The target is cytochrome c oxidase copper chaperone from Euphyllophyta (the sequence may be one domain of it), and the binder is a nanobody.

Target sequence: MSTSQGTSSVTQAASTQESKPKKKICCACPDTKRLRDECIVEHGPEHCGKWIEAHLRCLRSEGFNV

Starting nanobody: QVQLVESGGGLVQAGGSLRLSCAASGSISGLFPDGWYRQAPGKQREVVATSGFDGSTDYADSVKGRFTISRDNDKNTVDLQMNNLKPEDTADYYCRALLIKPFADDEYYWGQGTQVTVSS

Folding the sequences together gives this model.
């Protein structure tokens, strides 16, 4: 359940396999989030695609519909 | 305020093609269109295609081989080329964008939708 992103209608559209215990999305995958955010602040988001995607993949592995 | 502008929908015969386009409006740093979703009346919104920031793409099984998503980071747009359209592709198509907020909570934004109708 993606309950912390913009709040309402946070959709768990992953219709199966994603029945893992849920954390708040803001607190999931802290390592990839930090790396992404540090890159974005220093270099701009257009140079940080690998970290942006790495964080999204981590969130998906935790069951978030991102 | 974040705005996503979708275009390219319409009525098309089965077997035909359409190209949808989504652009993020404004000078908003950190807003990235990242995918196309669709929703038929009375059904849940489903993913059609996503474009990763590393150049990867992902497609729903029902559209693989027929739809192609592409991203232009300079224009901050994401387009969906839809070929060999079928009546079951009829739906409202929505662009989704991710607003990345360093050291804060990210947000997702949806466009207003563009209707695609495929007639047999």

Every structure and every effect on binding described here was computed by a structure prediction model; these are plausible guesses, not measurements.

The first mutant carried Phe53Asn, a replacement in the nanobody's second binding loop, CDR2 (numbering runs straight along each chain). The starting design had no pose that could be trusted, so what Phe53 touched was unknown. By the score, the mutant came out level, and the incumbent stayed. Asparagine swaps a large aromatic ring for a small polar group, but with the mutant's pose just as uncertain, the contacts could not say why this made no difference.

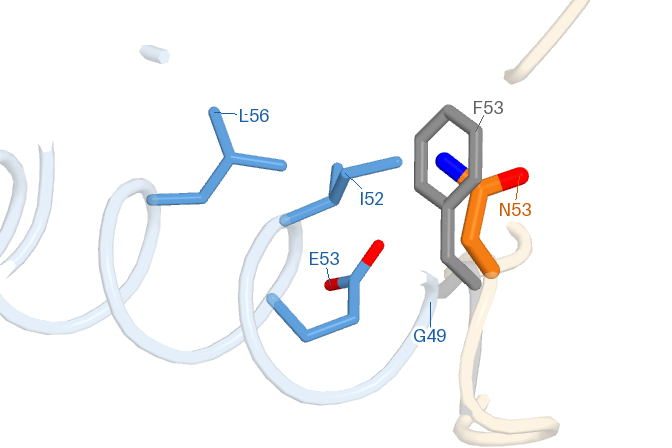
Close-up of Phe53Asn, with the old side chain in gray, the new one in orange and the target's Gly49, Ile52, Glu53 and Leu56 in blue. Here and below, any dashes link polar atoms that lie close in one sampled model; the text follows the consensus of the predictions, so the two can differ.

Next came Asp105Phe in CDR3, the long third loop. It exchanged a negative charge for an aromatic ring, again with no dependable contacts for the old residue. This mutant was also level with the incumbent, which was kept. Its pose remained unclear, so no reason can be read from it.

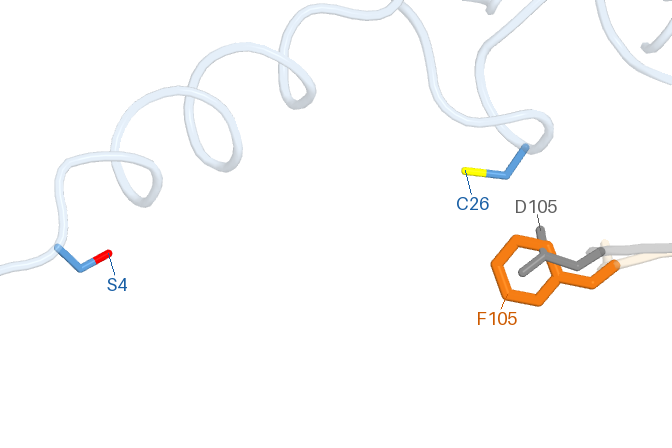
Close-up of Asp105Phe, with the target's Ser4 and Cys26 drawn.

The third mutant combined Ser56Gly in CDR2 with Pro102Gly, Ala104Asp and Tyr108Asn in CDR3. The contacts of all four old residues were still unknown. The mutant was inferior by the score and was dropped. It had no reliable pose either, so the loss cannot be pinned on any one replacement.

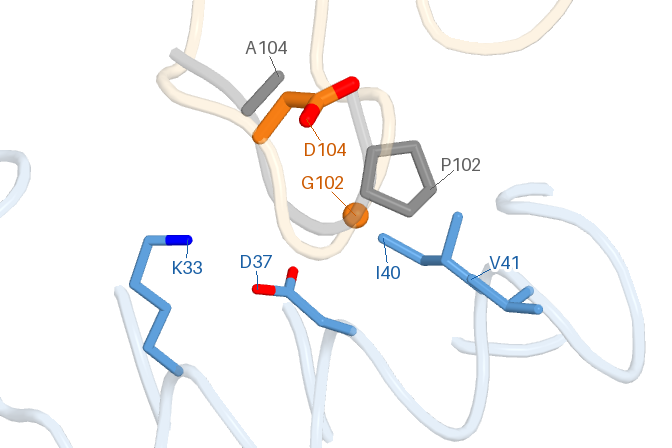
Close-up of Pro102Gly and Ala104Asp, with the target's Lys33, Asp37, Ile40 and Val41 drawn.

Four CDR3 replacements followed together: Arg96Ile, Ile100Tyr, Lys101Gln and Asp105Ile. They removed two positive charges and one negative charge from a loop whose position on the target was not yet settled. The result was inferior by the score, and the incumbent held. Without trustworthy contacts, the cause stayed open.

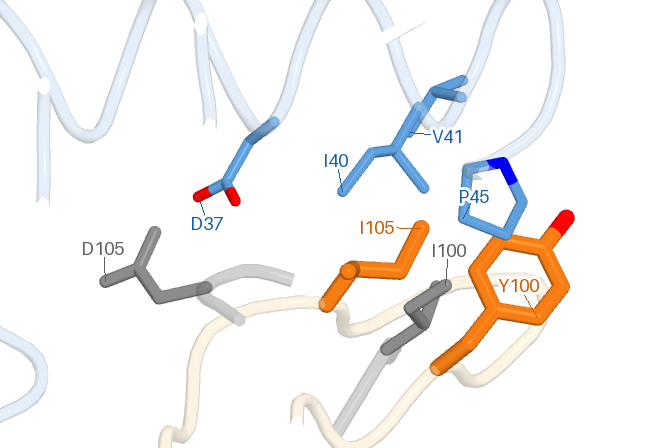
Close-up of Ile100Tyr and Asp105Ile, with the old binder laid onto the new pose and the target's Asp37, Ile40, Val41 and Pro45 drawn.

Leu98Ile, also in CDR3, was a gentle change: both side chains are greasy and equal in size, differing only in where they branch. Nothing reliable was known of Leu98's contacts. The mutant scored level, and the incumbent remained. Ile98 held no lasting contact with the target, which fits the lack of any clear effect.

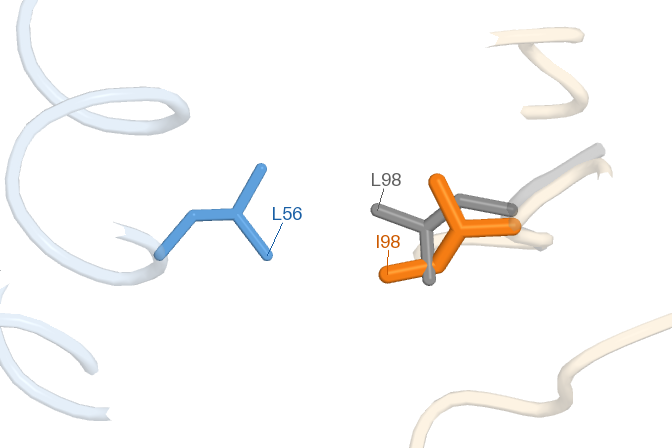
Close-up of Leu98Ile, with the target's Leu56 drawn.

The same Leu98Ile then returned in company, with Gly30Phe in CDR1 (the first loop) and Ala104Gly and Asp106Pro in CDR3. The old residues still had no dependable contacts. This mutant was superior by the score and became the new incumbent, now with a confident predicted pose. Phe30 lay against the target's Pro45, Ile98 met Leu56, and Pro106 rested on Leu56 and Leu59, while the backbone of Gly104 hydrogen-bonded to Arg36. Greasy side chains meeting a greasy patch probably helped, but the four replacements were not separated.

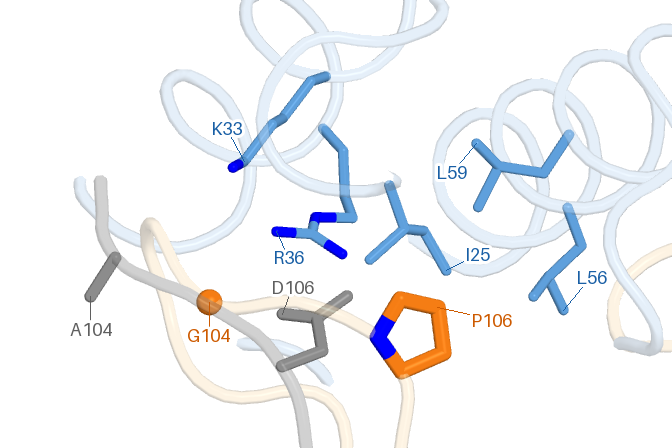
Close-up of Asp106Pro and Ala104Gly, with the target's Ile25, Lys33, Arg36, Leu56 and Leu59 drawn.

Tyr108Val came next. In the incumbent, Tyr108 of CDR3 packed against the target's Val66. The mutant was far superior by the score and took over as incumbent. Val108 itself made only slight contact with Asn65 and Val66, but its neighbors gained: Ile98 now reached Val66, and the side chain of Arg96 hydrogen-bonded to Val66's backbone, though it also sat near the like-charged Arg60. The smaller valine may have made room for them.

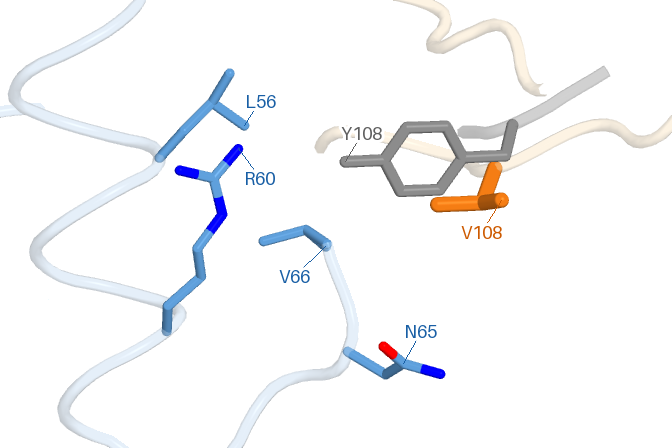
Close-up of Tyr108Val, with the target's Leu56, Arg60, Asn65 and Val66 drawn.

The next mutant joined Ile28Pro in CDR1 to Leu99Asp and Phe103Gly in CDR3. Ile28 and Leu99 had no steady contact with the target. Phe103 packed on Asp37 and Val41, and its backbone hydrogen-bonded to Asp37. By the score the mutant was inferior, so the incumbent stayed. Gly103 kept the backbone bond but, having no side chain, lost the packing. That is the visible difference, yet three replacements made together do not show which one mattered.

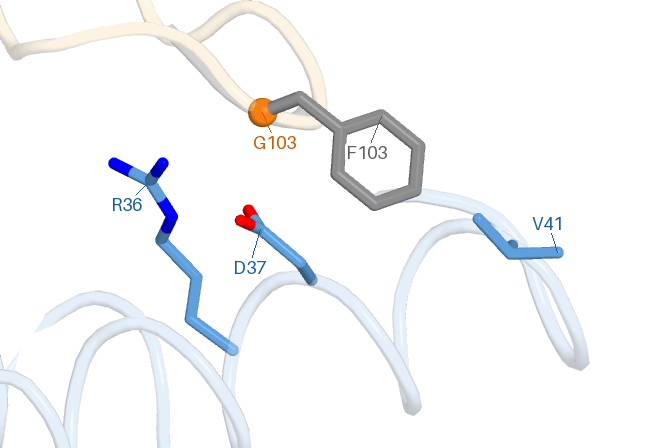
Close-up of Phe103Gly, with the target's Arg36, Asp37 and Val41 drawn.

Charge was the theme of Asp54Thr in CDR2 with Lys101Glu and Asp105Lys in CDR3. Asp54 formed a salt bridge with the target's Arg57, despite lying close to the like-charged Glu53. Lys101 gave a backbone hydrogen bond to Arg36, and Asp105 paired with Lys33 while packing on Ile25 and Cys26. The mutant was far inferior by the score and was rejected; its confident pose was gone. Two salt bridges could no longer form, and Lys105 would have met Lys33 with the same charge, a likely but unseparated cause.

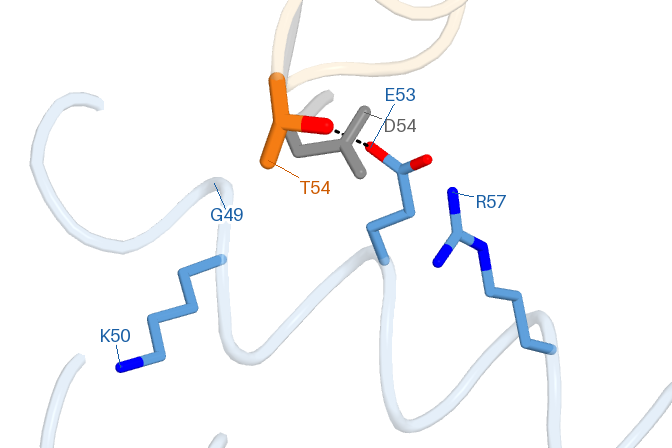
Close-up of Asp54Thr, with the target's Gly49, Lys50, Glu53 and Arg57 drawn.

Asp54Glu then tested that CDR2 position alone, keeping the negative charge and lengthening the side chain. The old Asp54 was the partner of Arg57 just described. The mutant was inferior by the score, and the incumbent survived. Glu54 packed on Gly49 and Lys50 and hydrogen-bonded to Lys50's backbone, while its own backbone bonded to Glu53, but the salt bridge with Arg57 was missing. The extra length probably suited that pairing less well.

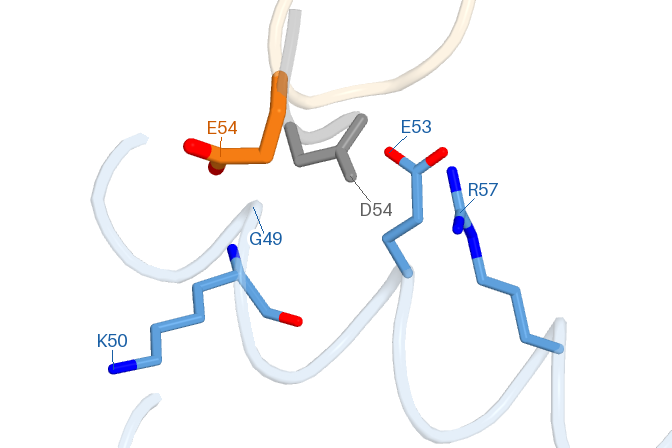
Close-up of Asp54Glu, with the target's Gly49, Lys50, Glu53 and Arg57 drawn.

Three CDR3 replacements came next: Ile98Met, Pro106Asp and Val108Pro. Ile98 packed on Leu56 and Val66, Pro106 on Leu56, Leu59 and Val66, and Val108 only grazed Asn65 and Val66. The mutant proved far inferior by the score and was discarded, again without a dependable pose. Placing a charged aspartate where proline had met greasy residues is a plausible part of the trouble, though this trio cannot prove it.

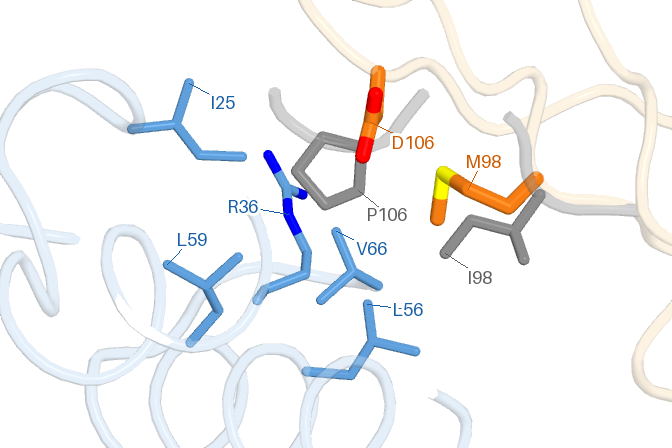
Close-up of Pro106Asp and Ile98Met, with the mutant laid onto the earlier design's pose and the target's Ile25, Arg36, Leu56, Leu59 and Val66 drawn.

Pro106Asp was then made alone, replacing the same proline that covered Leu56, Leu59 and Val66. By itself it was far inferior by the score, and the incumbent stayed. Asp106 found a salt bridge with Arg36, but the packing of proline was lost, as were Ile98's contact with Val66 and Asp105's salt bridge with Lys33. New contacts by Phe30 on Ile40 and Pro102 on Asp37 did not make up for it, and Gly104's backbone bond moved from Arg36 to Lys33. A charge appears poorly suited to this greasy spot.

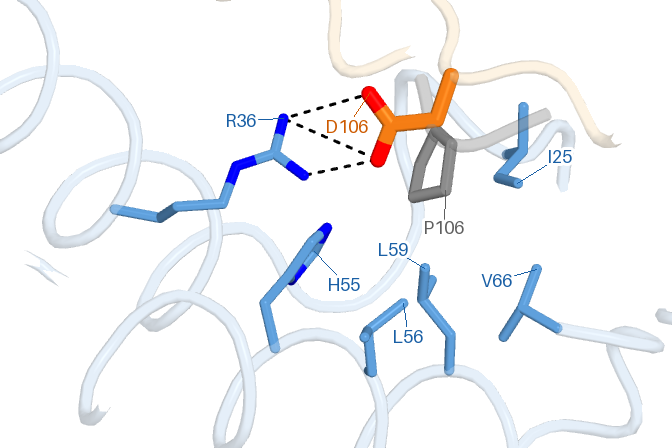
Close-up of Pro106Asp, with the target's Ile25, Arg36, His55, Leu56, Leu59 and Val66 drawn.

Pro106Ile kept the position greasy, again in place of the proline on Leu56, Leu59 and Val66. This mutant too was far inferior by the score, and it was not adopted. Ile106 still packed on Leu56 and Leu59, but both it and Ile98 lost Val66. Greasiness alone was evidently not enough here; the contacts only partly explain so large a drop.

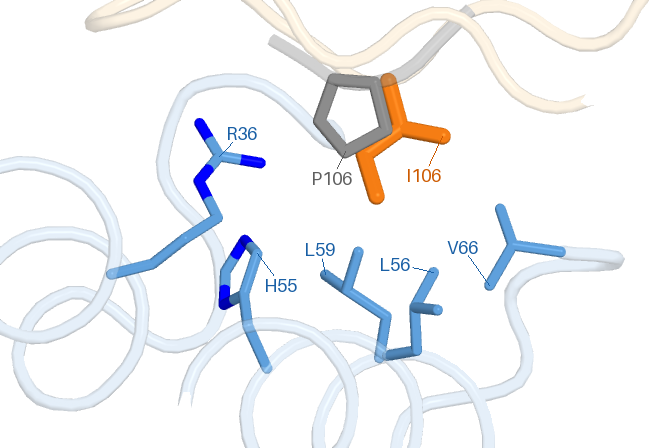
Close-up of Pro106Ile, with the old binder laid onto the new pose and the target's Arg36, His55, Leu56, Leu59 and Val66 drawn.

Phe30Trp and Phe32Thr in CDR1 were next combined with Asp105Arg in CDR3. Both phenylalanines packed on Pro45, and Asp105 held its salt bridge with Lys33 beside Ile25 and Cys26. The outcome was inferior by the score, leaving the incumbent in place. Trp30 added Ile40 to Pro45, but Thr32 lost its target contact, and Arg105 kept only Ile25. Turning an attraction to Lys33 into a repulsion probably hurt, though the three changes were not tested apart.

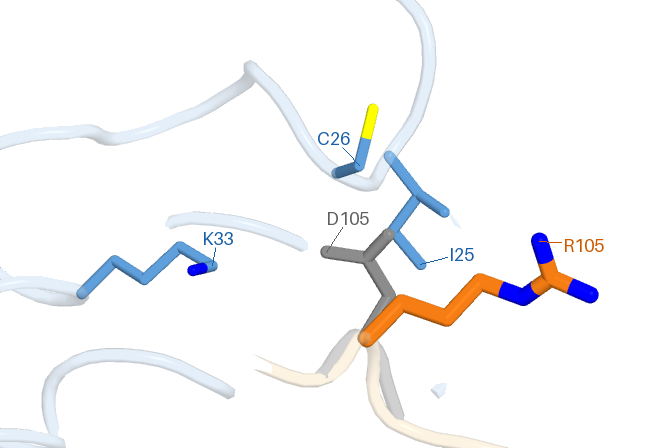
Close-up of Asp105Arg, with the target's Ile25, Cys26 and Lys33 drawn.

Leu99Asp, seen earlier within a trio, was now tried alone. Leu99 in CDR3 had no steady contact with the target. The mutant was level by the score, and the incumbent was retained. Asp99 made no steady contact either, so its new charge probably had little to act on. Elsewhere, Ile100's backbone bonded to Arg36 and Val108 packed on Val66, while Phe32 let go of Pro45.

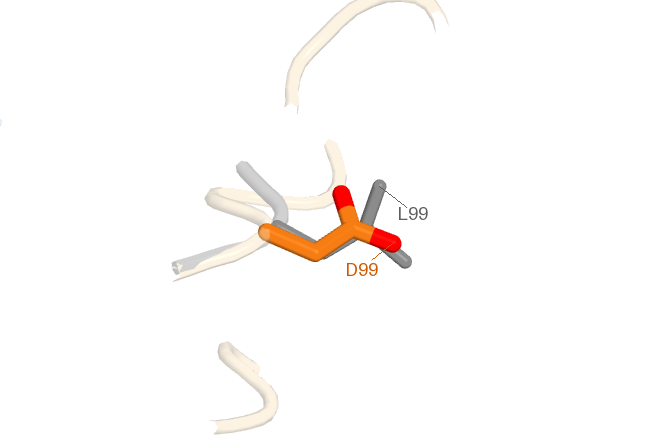
Close-up of Leu99Asp, where no target residue is near enough to be drawn.

In CDR2, Phe53Trp enlarged an aromatic side chain that packed on Gly49, Ile52 and Leu56, with a backbone hydrogen bond to Glu53. It was inferior by the score, and the incumbent stayed. Trp53 kept the backbone bond and its hold on Gly49 and Ile52 but missed Leu56. The larger ring system probably fitted less well.

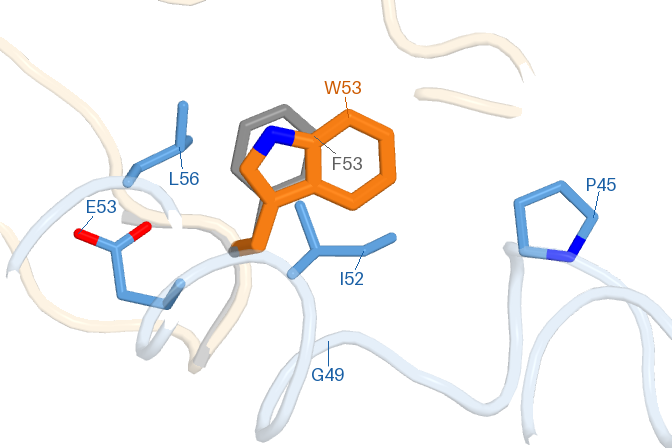
Close-up of Phe53Trp, with the target's Pro45, Gly49, Ile52, Glu53 and Leu56 drawn.

A broader mutant brought together Phe30Trp, Phe53Leu, Ile98Tyr and Pro102Lys. The old residues touched Pro45 (Phe30), Gly49, Ile52 and Leu56 (Phe53), Leu56 and Val66 (Ile98), and Ile40 (Pro102). It was far inferior by the score and went no further. Trp30 and Lys102 kept their partners, Leu53 lost Leu56, and Tyr98 added hydrogen bonds to Arg60 and Val66's backbone, while Arg96 lost its own bond to Val66. The contacts do not account for the size of the fall, nor show which replacement drove it.

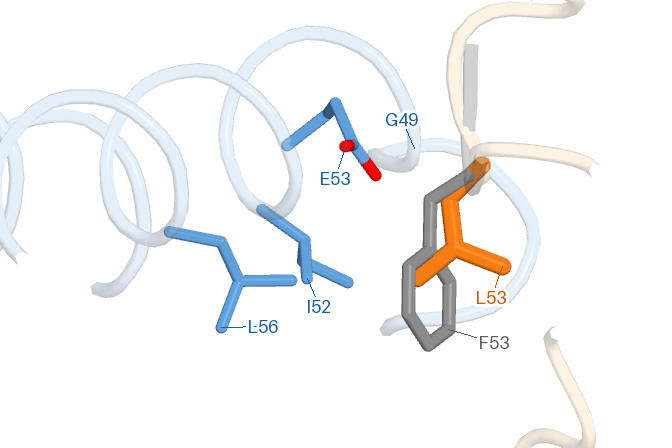
Close-up of Phe53Leu, with the target's Gly49, Ile52, Glu53 and Leu56 drawn.

Ile28Pro and Phe103Gly then reappeared, this time with Ser29Tyr in CDR1 instead of Leu99Asp. Ile28 and Ser29 had no steady target contact; Phe103 packed on Asp37 and Val41 and gave Asp37 a backbone hydrogen bond. The mutant was superior by the score and became the incumbent. Gly103 kept the bond without the packing, and neither Pro28 nor Tyr29 held the target. Phe30 gained Glu46 and Ile52, and Phe32 moved from Pro45 to Ile52, as Phe53 left Ile52 and Leu56. Better use of the CDR1 aromatics may be the reason, but the credit belongs to the set.

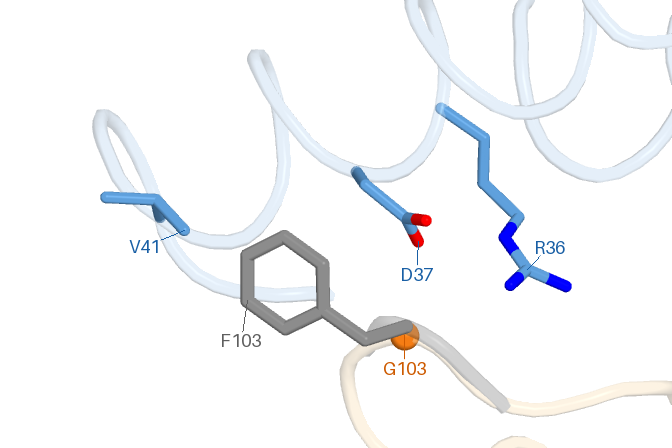
Close-up of Phe103Gly, with the target's Arg36, Asp37 and Val41 drawn.

That mutant was the best overall, predicted to be far superior to the starting design, with a confident interface.

Final nanobody: QVQLVESGGGLVQAGGSLRLSCAASGSPYFLFPDGWYRQAPGKQREVVATSGFDGSTDYADSVKGRFTISRDNDKNTVDLQMNNLKPEDTADYYCRAILIKPGGDPEVYWGQGTQVTVSS

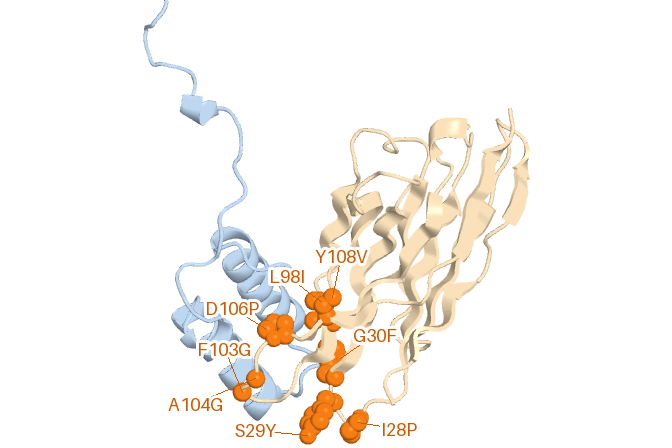
The whole final complex, with the target in pale blue, the binder in pale orange and the side chains that differ from the start as orange spheres.

What the predictions favor is a binder that covers greasy helix residues and answers the charges around them. Position 106 gives the firmest lesson: proline on Leu56 and Leu59, since aspartate and isoleucine each cost a great deal alone. At 108, next to Val66, small valine was much preferred to tyrosine. Position 53 favors phenylalanine over the larger tryptophan; asparagine was level there, but only before the pose was clear.

For charge, position 54 wants aspartate, short enough to pair with Arg57, as glutamate did worse. An acid at 105 suits Lys33; lysine and arginine there appeared only in losing groups, so avoiding positive charge is sensible but less certain. In the final model, Asp34 also pairs with Arg60, and Ser56 hydrogen-bonds to Arg57.

Phenylalanines at 30 and 32 supply aromatic cover around Pro45, Glu46 and Ile52, though neither was tested alone. Glycines at 103 and 104 offer backbone hydrogen bonds to Asp37 and Arg36, but Gly103 sat in both a losing and a winning group. Position 99, away from the target, tolerated aspartate alone. Above all, avoid putting a charge against the Leu56 and Leu59 patch, and do not assume that any greasy side chain will do there.